# Reading an antibody interface with an EAL domain protein

The target is an EAL domain-containing protein from an Acidimicrobiales bacterium, and the sequence used here may represent just one domain of it. The site is mostly helical, with a little loop, and mixes charged side chains with hydrophobic ones.

Target sequence: MKIDKSFVSEMHRRSEEFTIVRSMIDLGHNLGLKVVAEGVEHADDLQLLRRLGCDLAQGYHLARPLPVDELLGWLAAHEPSTILPRASM

The binder is an antibody Fv, which starts as: VH: EVQLQESGPSLVKPSQTLSLTCSVTGDSITSNDWSWIRKFPGNKLEYMGYILKSGSTSYHPSLKSRISITRDTSKNQHYLQLSSVTTEDTATYYCANRGLDYWGEGTLVTVSA VL: DIVLTQSPATLSVTPGDSVSLSCRASQSVDVALHWYQQKSHESPRLLIKYAEILASGIPSRFSGSGSGTDFTLSINSVETEDFGMYFCQQDLSSPPTFGGGTKLEIK

Predicted structure:
């Protein structure tokens, strides 16, 4: 199950988008699915996704979705999104 | 970076309309949602309402009949109007973004005969 | 409206003490609970988003926890600049509401 970037980018600032993202995560999990958040560009949005139990996140110009905790760990070890991680090549 | 500044009269008479301006610099007002908050004597905060990027508004139910939040995109300003004020509307008025991570300096408005 | 009840109303402490401030919601606000600091003659300043996410530029001595109805703001080793008012705020349910505040003051 994928959450579109338009909801992800606004969820930190708008309660409607937050509620949609929360509901989609809960629905995906109730159906036994993994949930992927697309278009993650900011660390605080990624932290909120972890808090909500989102499974995977895709963004920062990385080619594939990563587990949310793994992407957080990658950001802690790396600078701005214009630099690709060497290990993911 | 986003900066907000409230302006308007500091004294308004009962039954009049309170009108305040929020001037925004460092961002376009059509790129965010914007809100008004007030702080009463005694440190009670009230979220008054907001205007969305689309121009749609949402207001605190207790204020709905008296409040209007509007904007002028050419001036990069948004506005609060509160009609039929009483002394109970005396407060410091703040403008902010909807997420409340950017606040203006606040302006004290006293409603007094 | 969701009522947020903050306790205690006043905390008197010495710099260096560690403190916890409570915020309780009348119904679940999930994790949509935020913390603000307001010092005399200043605007509110965001400290914590979504119960536990530290806002940009906020010292690591501040932390938050909780979900549902029971939330805590913790300050490890209070500094003189930390004295002032602390408010919790929810934005899950309309209208958004604030708590009544806790005053942190020097003993």
């Amino acid at each position: 199950m994928k959450i579109d970037k338009s909801f992800v980018s606004e969820m930190h600032r708008r309660s409607e988008e937050f509620t949609i993202v929360r509901s989609m995560i809960d629905l995906g999990h109730n159906l036994g699915l993994k949930v992927v958040a697309e278009g993650v560009e900011h660390a605080d949005d990624l932290q909120l996704l972890r808090r909500l139990g989102c499974d995977l996140a895709q963004g920062y110009h990385l080619a594939r979705p990563l587990p949310v905790d793994e992407l957080l760990g990658w950001l802690a070890a790396h600078e701005p999104s214009t630099i690709l991680p060497r290990a993911s090549m | 970076e986003v900066q907000l500044q409230e302006s308007g009269p500091s004294l308004v008479k009962p039954s009049q309309t309170l009108s305040l301006t929020c001037s925004v610099t460092g961002d376009s007002i059509t790129s965010n949602d914007w809100s008004w908050i007030r702080k009463f004597p005694g440190n009670k905060l009230e979220y008054m309402g907001y205007i969305l990027k689309s121009g749609s508004t949402s207001y605190h139910p207790s204020l709905k009949s008296r409040i209007s939040i509007t904007r002028d995109t050419s001036k990069n300003q948004h506005y609060l109007q509160l009609s039929s004020v009483t002394t109970e509307d005396t407060a410091t008025y703040y403008c902010a973004n909807r997420g409340l991570d950017y606040w203006g300096e606040g302006t004290l408005v006293t409603v007094s005969a | 409206d969701i009522v947020l009840t903050q306790s205690p109303a006043t905390l008197s402490v010495t710099p260096g003490d560690s403190v916890s401030l409570s915020c309780r919601a009348s119904q679940s606000v999930d994790v949509a609970l935020h913390w603000y600091q307001q010092k005399s003659h200043e605007s509110p300043r965001l400290l914590i988003k979504y119960a536990e996410i530290l806002a940009s530029g906020i010292p690591s001595r501040f932390s938050g926890s909780g979900s549902g109805t029971d939330f805590t703001l913790s300050i490890n080793s209070v500094e003189t600049e930390d004295f002032g008012m602390y408010f919790c705020q929810q934005d899950l349910s309309s209208p958004p509401t604030f708590g009544g505040g806790t005053k942190l003051e020097i003993k």

Residues are numbered sequentially along each chain, not by an antibody scheme. Every structure and every effect on binding described here comes from computation, with nothing measured in the lab. Each mutant is built from, and compared with, the best design so far, called the parent sequence.

## The heavy-chain CDR-H1 and CDR-H2 loops

Heavy-chain Asn32Asp leaves predicted binding about the same. The asparagine only grazes target Arg13, whereas the similarly sized, negatively charged aspartate forms a salt bridge with it. Light-chain Ile53 also gains contact with target Asp44. These additions bring no clear benefit, so the parent sequence stays.

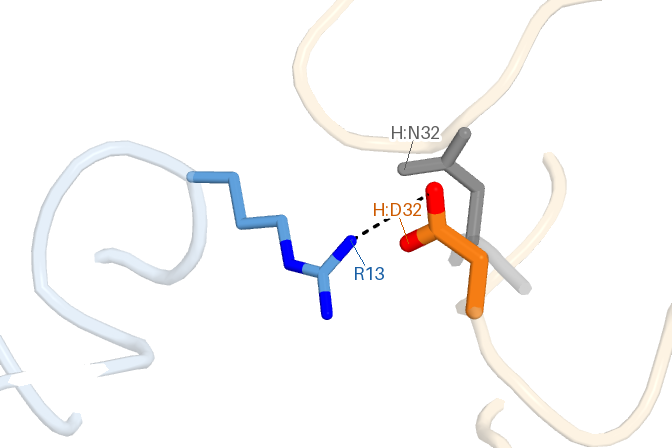
Heavy-chain Asn32Asp beside target Arg13, with the old side chain in gray, the new one in orange and the target in blue. In every panel, a dashed line is a polar contact in that particular model; the description keeps to bonds found in a majority of the models.

Heavy-chain Lys53Arg is expected to neither help nor hurt. Both side chains form a salt bridge with target Glu10, and light-chain Ile53 again picks up target Asp44. The arginine also lies near the positive charges of target Arg13 and Arg14, which may offset any gain. The lysine stays.

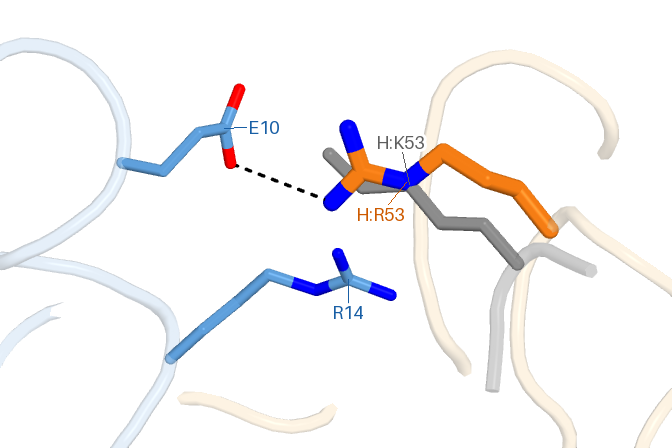
Heavy-chain Lys53Arg with target Glu10 and Arg14.

The heavy-chain Asp33Trp mutant is a poorer predicted binder. Asp33 pairs its charge with target Arg14, which a bulky, neutral tryptophan cannot do. The mutant cannot be placed reliably on the target, so the lost salt bridge is a likely explanation, though added bulk could matter too.

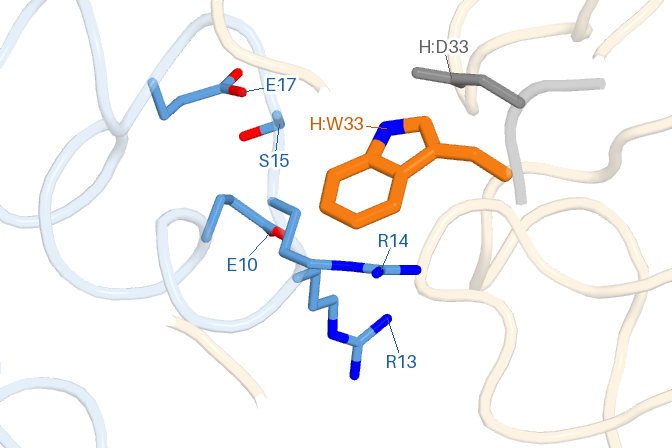
Heavy-chain Asp33Trp among target Glu10, Arg13, Arg14, Ser15 and Glu17.

## CDR-L2 and the CDR3 loops

Light-chain Tyr50Thr is expected to hurt badly. The tyrosine lies against target His12, Phe18 and Leu48 while hydrogen bonding to the backbone of target Met11. Threonine keeps a hydroxyl but is probably too short to span these residues, and no dependable binding arrangement emerges for it.

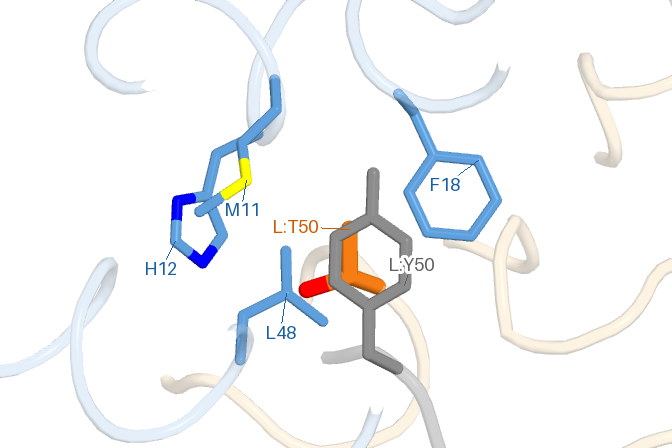
Light-chain Tyr50Thr with target Met11, His12, Phe18 and Leu48.

With light-chain Asp91Ser, the antibody is a better predicted binder, and this mutant becomes the parent sequence. Old and new side chains alike make only glancing contact with target Ser15, so the contacts do not explain the gain. One possibility is that a negative charge is costly to accommodate at this CDR-L3 position.

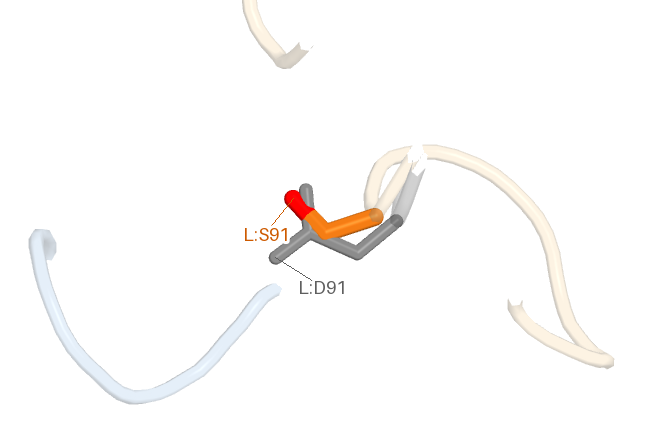
Light-chain Asp91Ser, with no target residue near enough to draw.

Heavy-chain Tyr102Gly + light-chain Ser91Gln makes little predicted difference. Neither tyrosine nor glycine at the CDR-H3 position holds a steady contact with the target. Gln91 makes a backbone hydrogen bond with target Ser15, which the serine only brushes. The substitutions may each be harmless or may cancel, and neither is kept.

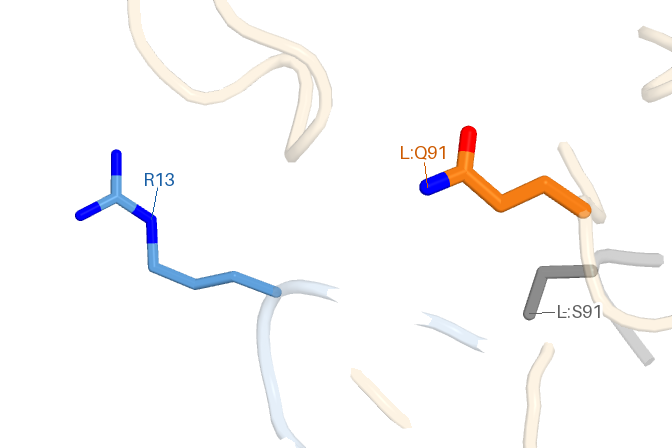
Light-chain Ser91Gln with target Arg13.

## CDR-L1 and the surrounding contacts

Light-chain Asp30Glu + Ile53Gln gives a much poorer predicted binder. In the parent sequence, Asp30 of CDR-L1 forms a salt bridge with target Arg22, while Ile53 of CDR-L2 rests against target Asp44, Gln47 and Leu48. Glutamate keeps the charge but extends its reach, and glutamine makes a hydrophobic contact polar. The mutant's placement is uncertain, and either change could be responsible.

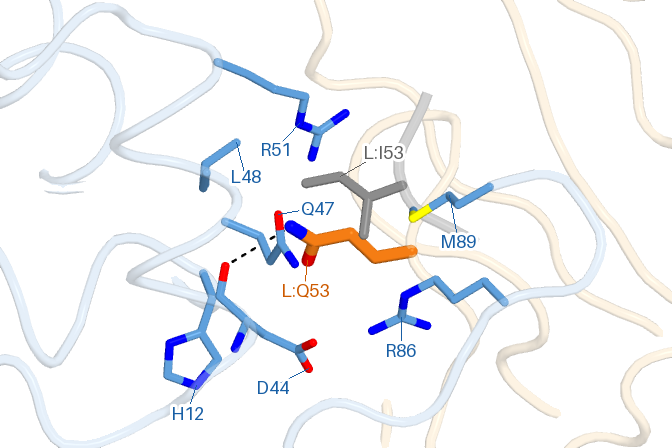
Light-chain Ile53Gln amid target residues including Asp44, Gln47, Leu48 and Arg51.

Light-chain Asp30Gln + Lys49Asp is expected to hurt severely. Glutamine removes the charge facing target Arg22. Lys49, a framework residue, normally touches target His12 and forms a salt bridge with target Asp44, so an aspartate there would set acid against acid. Both changes plausibly contribute, but there is no trustworthy model of the complex.

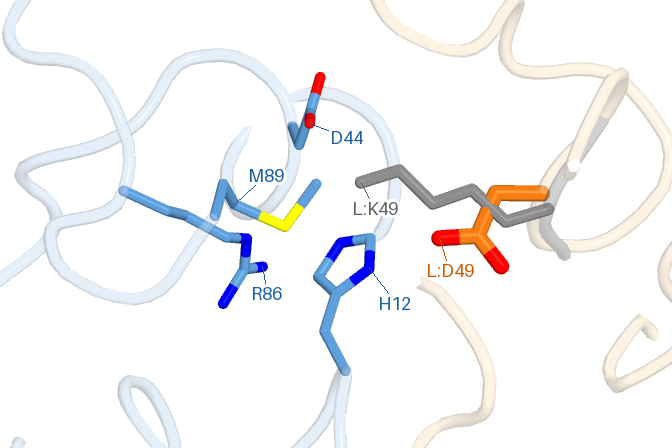
Light-chain Lys49Asp laid onto the parent sequence's pose, near target His12, Asp44, Arg86 and Met89.

On its own, light-chain Asp30Leu makes a far poorer predicted binder. Leucine is roughly the shape of aspartate but cannot form the salt bridge with target Arg22, and the mutant finds no convincing position. Because nothing else changes, this result points directly to the importance of Asp30, probably through its charge.

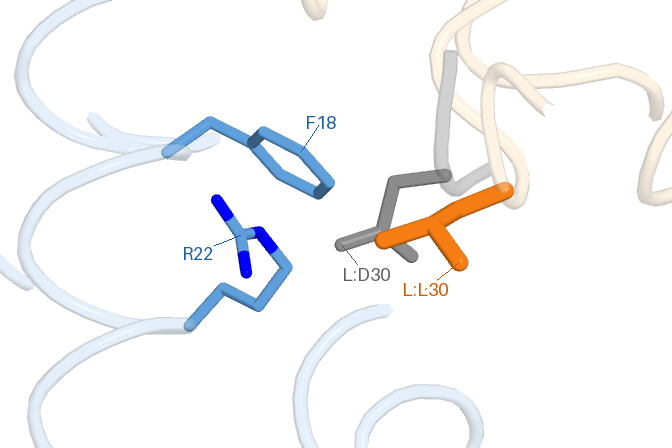
Light-chain Asp30Leu with target Phe18 and Arg22.

## Contacts across both chains

Heavy-chain Arg98Trp + light-chain Val31Arg is expected to hurt a great deal. Arg98 in CDR-H3 lies along target Arg14, despite their like charges, and forms a salt bridge with target Glu16. Val31 in CDR-L1 nestles against target Phe18 and Arg51. Tryptophan would forfeit the bridge, while arginine would bring bulk and positive charge toward Arg51. The new contacts are unresolved, and the effects cannot be separated.

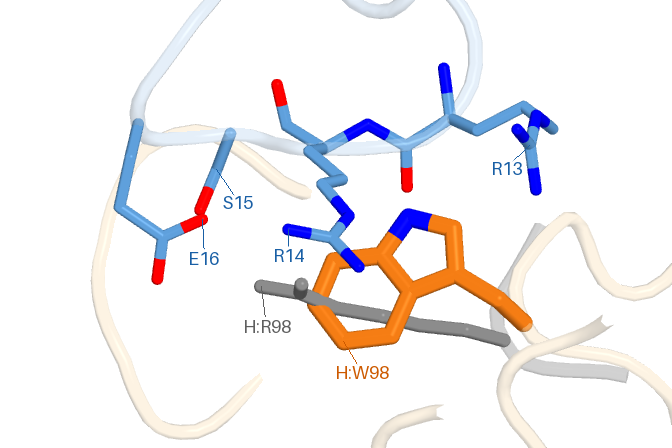
Heavy-chain Arg98Trp overlaid on the parent sequence's pose, with target Arg13, Arg14, Ser15 and Glu16.

The heavy-chain Asp33Arg + light-chain Tyr50Leu mutant is a much poorer predicted binder. Arginine reverses the charge facing target Arg14. Leucine is hydrophobic, but lacks the ring and hydroxyl of a tyrosine that here meets target Phe18 and Leu48 and hydrogen bonds to the backbone of target Met11 and His12. No reliable structure results, though the loss fits the earlier single substitutions at both positions.

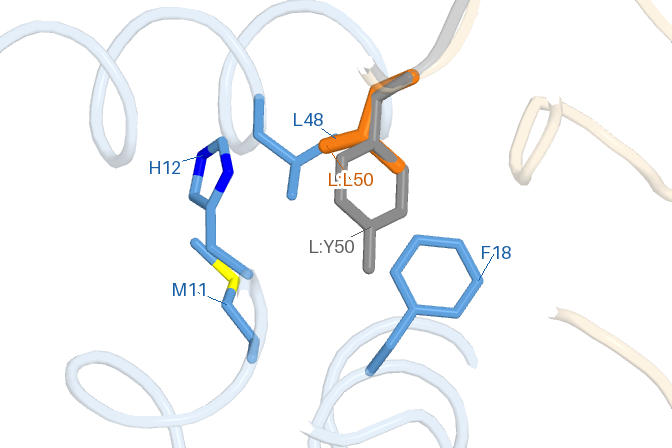
Light-chain Tyr50Leu placed on the parent sequence's pose, with target Met11, His12, Phe18 and Leu48.

Combining light-chain Asp30Phe + Val31Asp is expected to hurt greatly. The loop loses the acid paired with target Arg22 and gains one where valine meets target Phe18 and Arg51. How this mutant would sit is unclear, but keeping a negative charge one position along is apparently no replacement for the original arrangement.

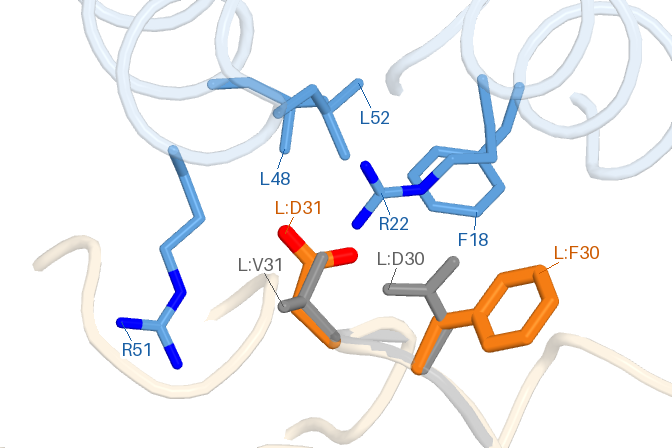
Light-chain Asp30Phe + Val31Asp laid onto the parent sequence's pose, with target Phe18, Arg22, Leu48, Arg51 and Leu52.

Heavy-chain Lys53Arg, now alongside light-chain Ser91, again leaves predicted binding essentially unchanged. The salt bridge with target Glu10 persists. Lysine already sits near target Arg14 in this parent sequence, and arginine approaches target Arg13 as well, so attraction still comes with likely repulsion. The parent sequence is retained.

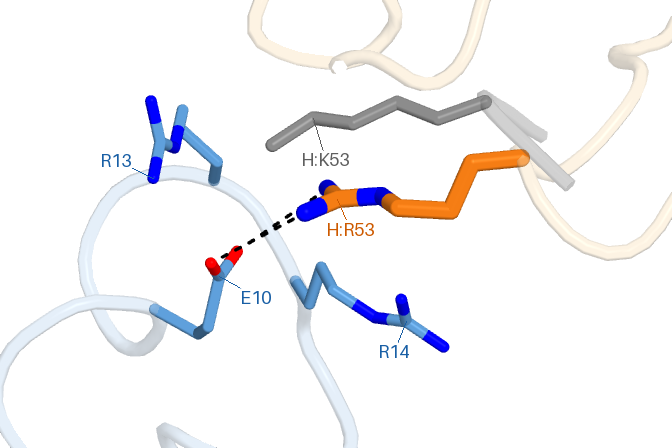
Heavy-chain Lys53Arg with target Glu10, Arg13 and Arg14.

Heavy-chain Arg98Gly + light-chain Ile53Leu yields a far poorer predicted binder. Glycine removes the side chain that contacts target Arg14 and Glu16, and may loosen the loop. Leucine changes the branching against target Asp44, Gln47 and Leu48. Losing arginine is chemically the more drastic step, but neither substitution is tested alone and the bound arrangement is uncertain.

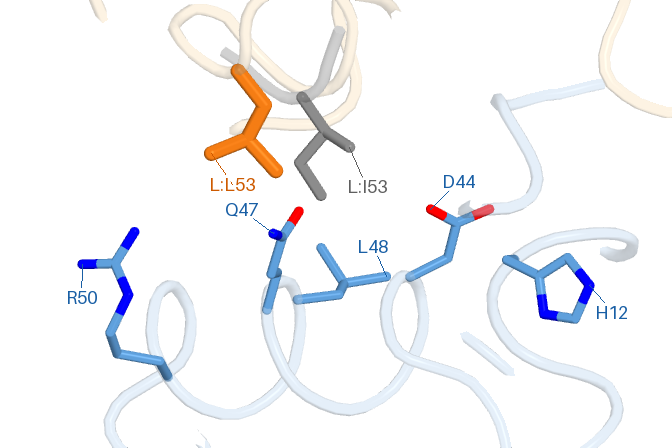
Light-chain Ile53Leu with target His12, Asp44, Gln47, Leu48 and Arg50.

## The loops facing target Glu10 to Arg22

Heavy-chain Asn32Asp + Lys53Arg is expected to help, and both substitutions join the parent sequence. Asp32 turns a faint contact with target Arg13 into a salt bridge, while Arg53 keeps the bridge to target Glu10 and lies near target Arg13 and Arg14. Elsewhere, light-chain Glu52 loses a salt bridge with target Arg50.

Neither substitution is predicted to help singly, although Asn32Asp is tried alone only in the starting design. Perhaps the new acid eases the crowding of positive charge around heavy-chain Arg53, which would explain why they do better as a pair.

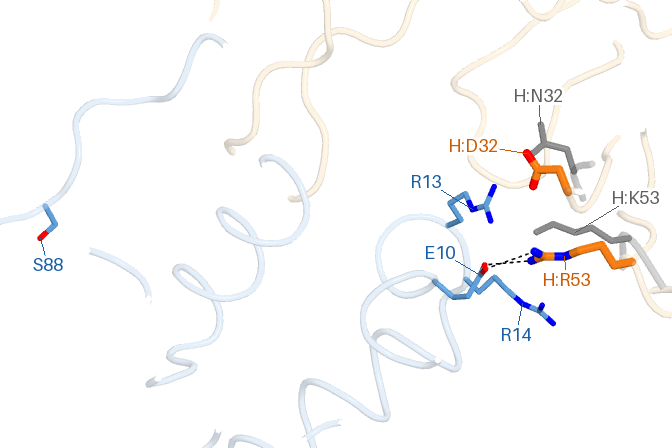
Heavy-chain Asn32Asp + Lys53Arg with target Glu10, Arg13, Arg14 and Ser88.

Light-chain Asp30Trp produces a much poorer predicted binder. The tryptophan does settle against target Phe18 and Arg22, but the salt bridge with Arg22 is gone. Added contact from a large ring seems unable to replace that charge pairing.

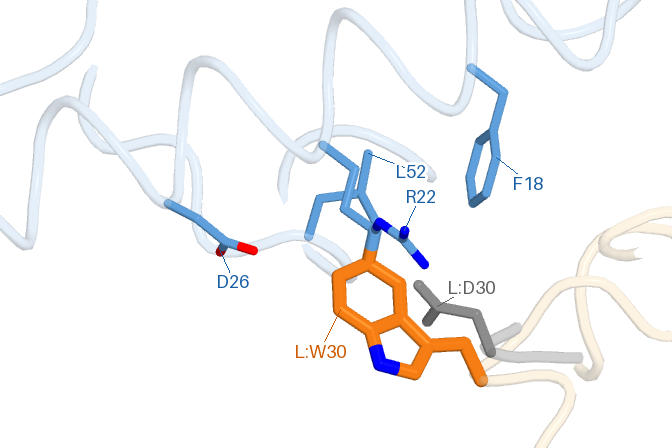
Light-chain Asp30Trp with target Phe18, Arg22, Asp26 and Leu52.

The heavy-chain Gly99Ala mutant is a better predicted binder and becomes the parent sequence. Glycine in this part of CDR-H3 just skims target Arg13, and alanine skims target His12 as well. Such faint contacts hardly explain the gain. The methyl group may fill a small gap or make the loop less flexible.

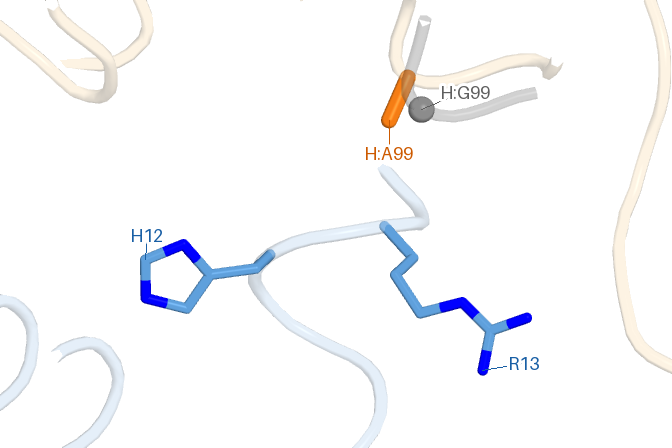
Heavy-chain Gly99Ala with target His12 and Arg13.

Light-chain Ser94Lys is expected to have little effect. Serine at this CDR-L3 position has no lasting target contact, while lysine reaches target Glu16 to form a salt bridge. That glutamate already pairs with heavy-chain Arg98, so another partner may add little. The serine stays.

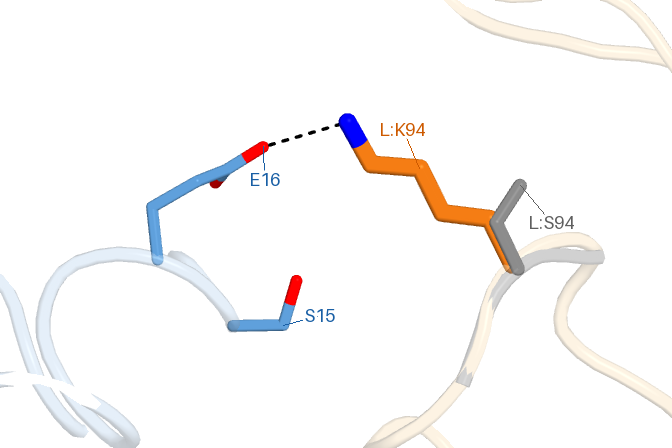
Light-chain Ser94Lys with target Ser15 and Glu16.

## The interface as a whole

The best design carries heavy-chain Asn32Asp + Lys53Arg + Gly99Ala and light-chain Asp91Ser. It is a far better predicted binder than the starting antibody, and its interface is modelled with moderate confidence.

Final sequence: VH: EVQLQESGPSLVKPSQTLSLTCSVTGDSITSDDWSWIRKFPGNKLEYMGYILRSGSTSYHPSLKSRISITRDTSKNQHYLQLSSVTTEDTATYYCANRALDYWGEGTLVTVSA VL: DIVLTQSPATLSVTPGDSVSLSCRASQSVDVALHWYQQKSHESPRLLIKYAEILASGIPSRFSGSGSGTDFTLSINSVETEDFGMYFCQQSLSSPPTFGGGTKLEIK

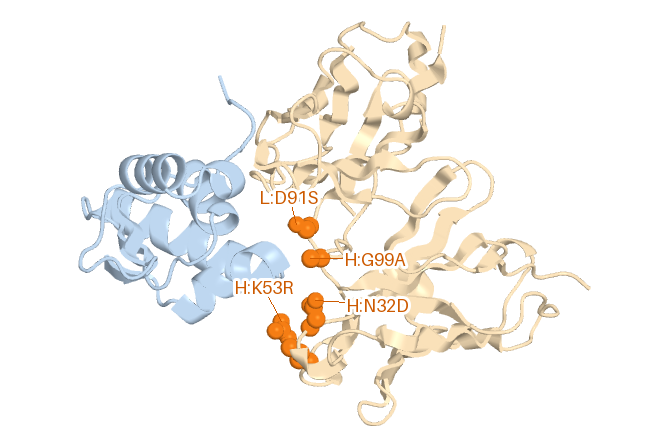
The final complex, with the target in pale blue, the binder in pale orange and side chains that differ from the start as orange spheres.

On the light chain, the predictions favor aspartate at position 30, facing target Arg22, and tyrosine at position 50, where it can both hydrogen bond to the target backbone and lie against target His12, Phe18 and Leu48. Around them, hydrophobic light-chain Val31 and Ile53 and positive Lys49 look worth keeping, though they are only ever changed in pairs. Light-chain Glu52 and Gly66 engage target Arg51, and light-chain Leu92 meets target Phe18, but these are untested.

On the heavy chain, the predictions favor matched charges: Asp33 for target Arg14, and Asp32 together with Arg53 for target Arg13 and Glu10. Heavy-chain Arg98 supplies the partner for target Glu16, with support only from double mutants. Where contact is faint, the favored side chains are small and neutral, namely alanine at heavy-chain 99 and serine at light-chain 91.

The changes to avoid, by these predictions, are removing or reversing paired charges, trading them for hydrophobic bulk, and shrinking light-chain Tyr50. An extra salt bridge does not by itself improve predicted binding, so each charge is best judged together with its neighbors.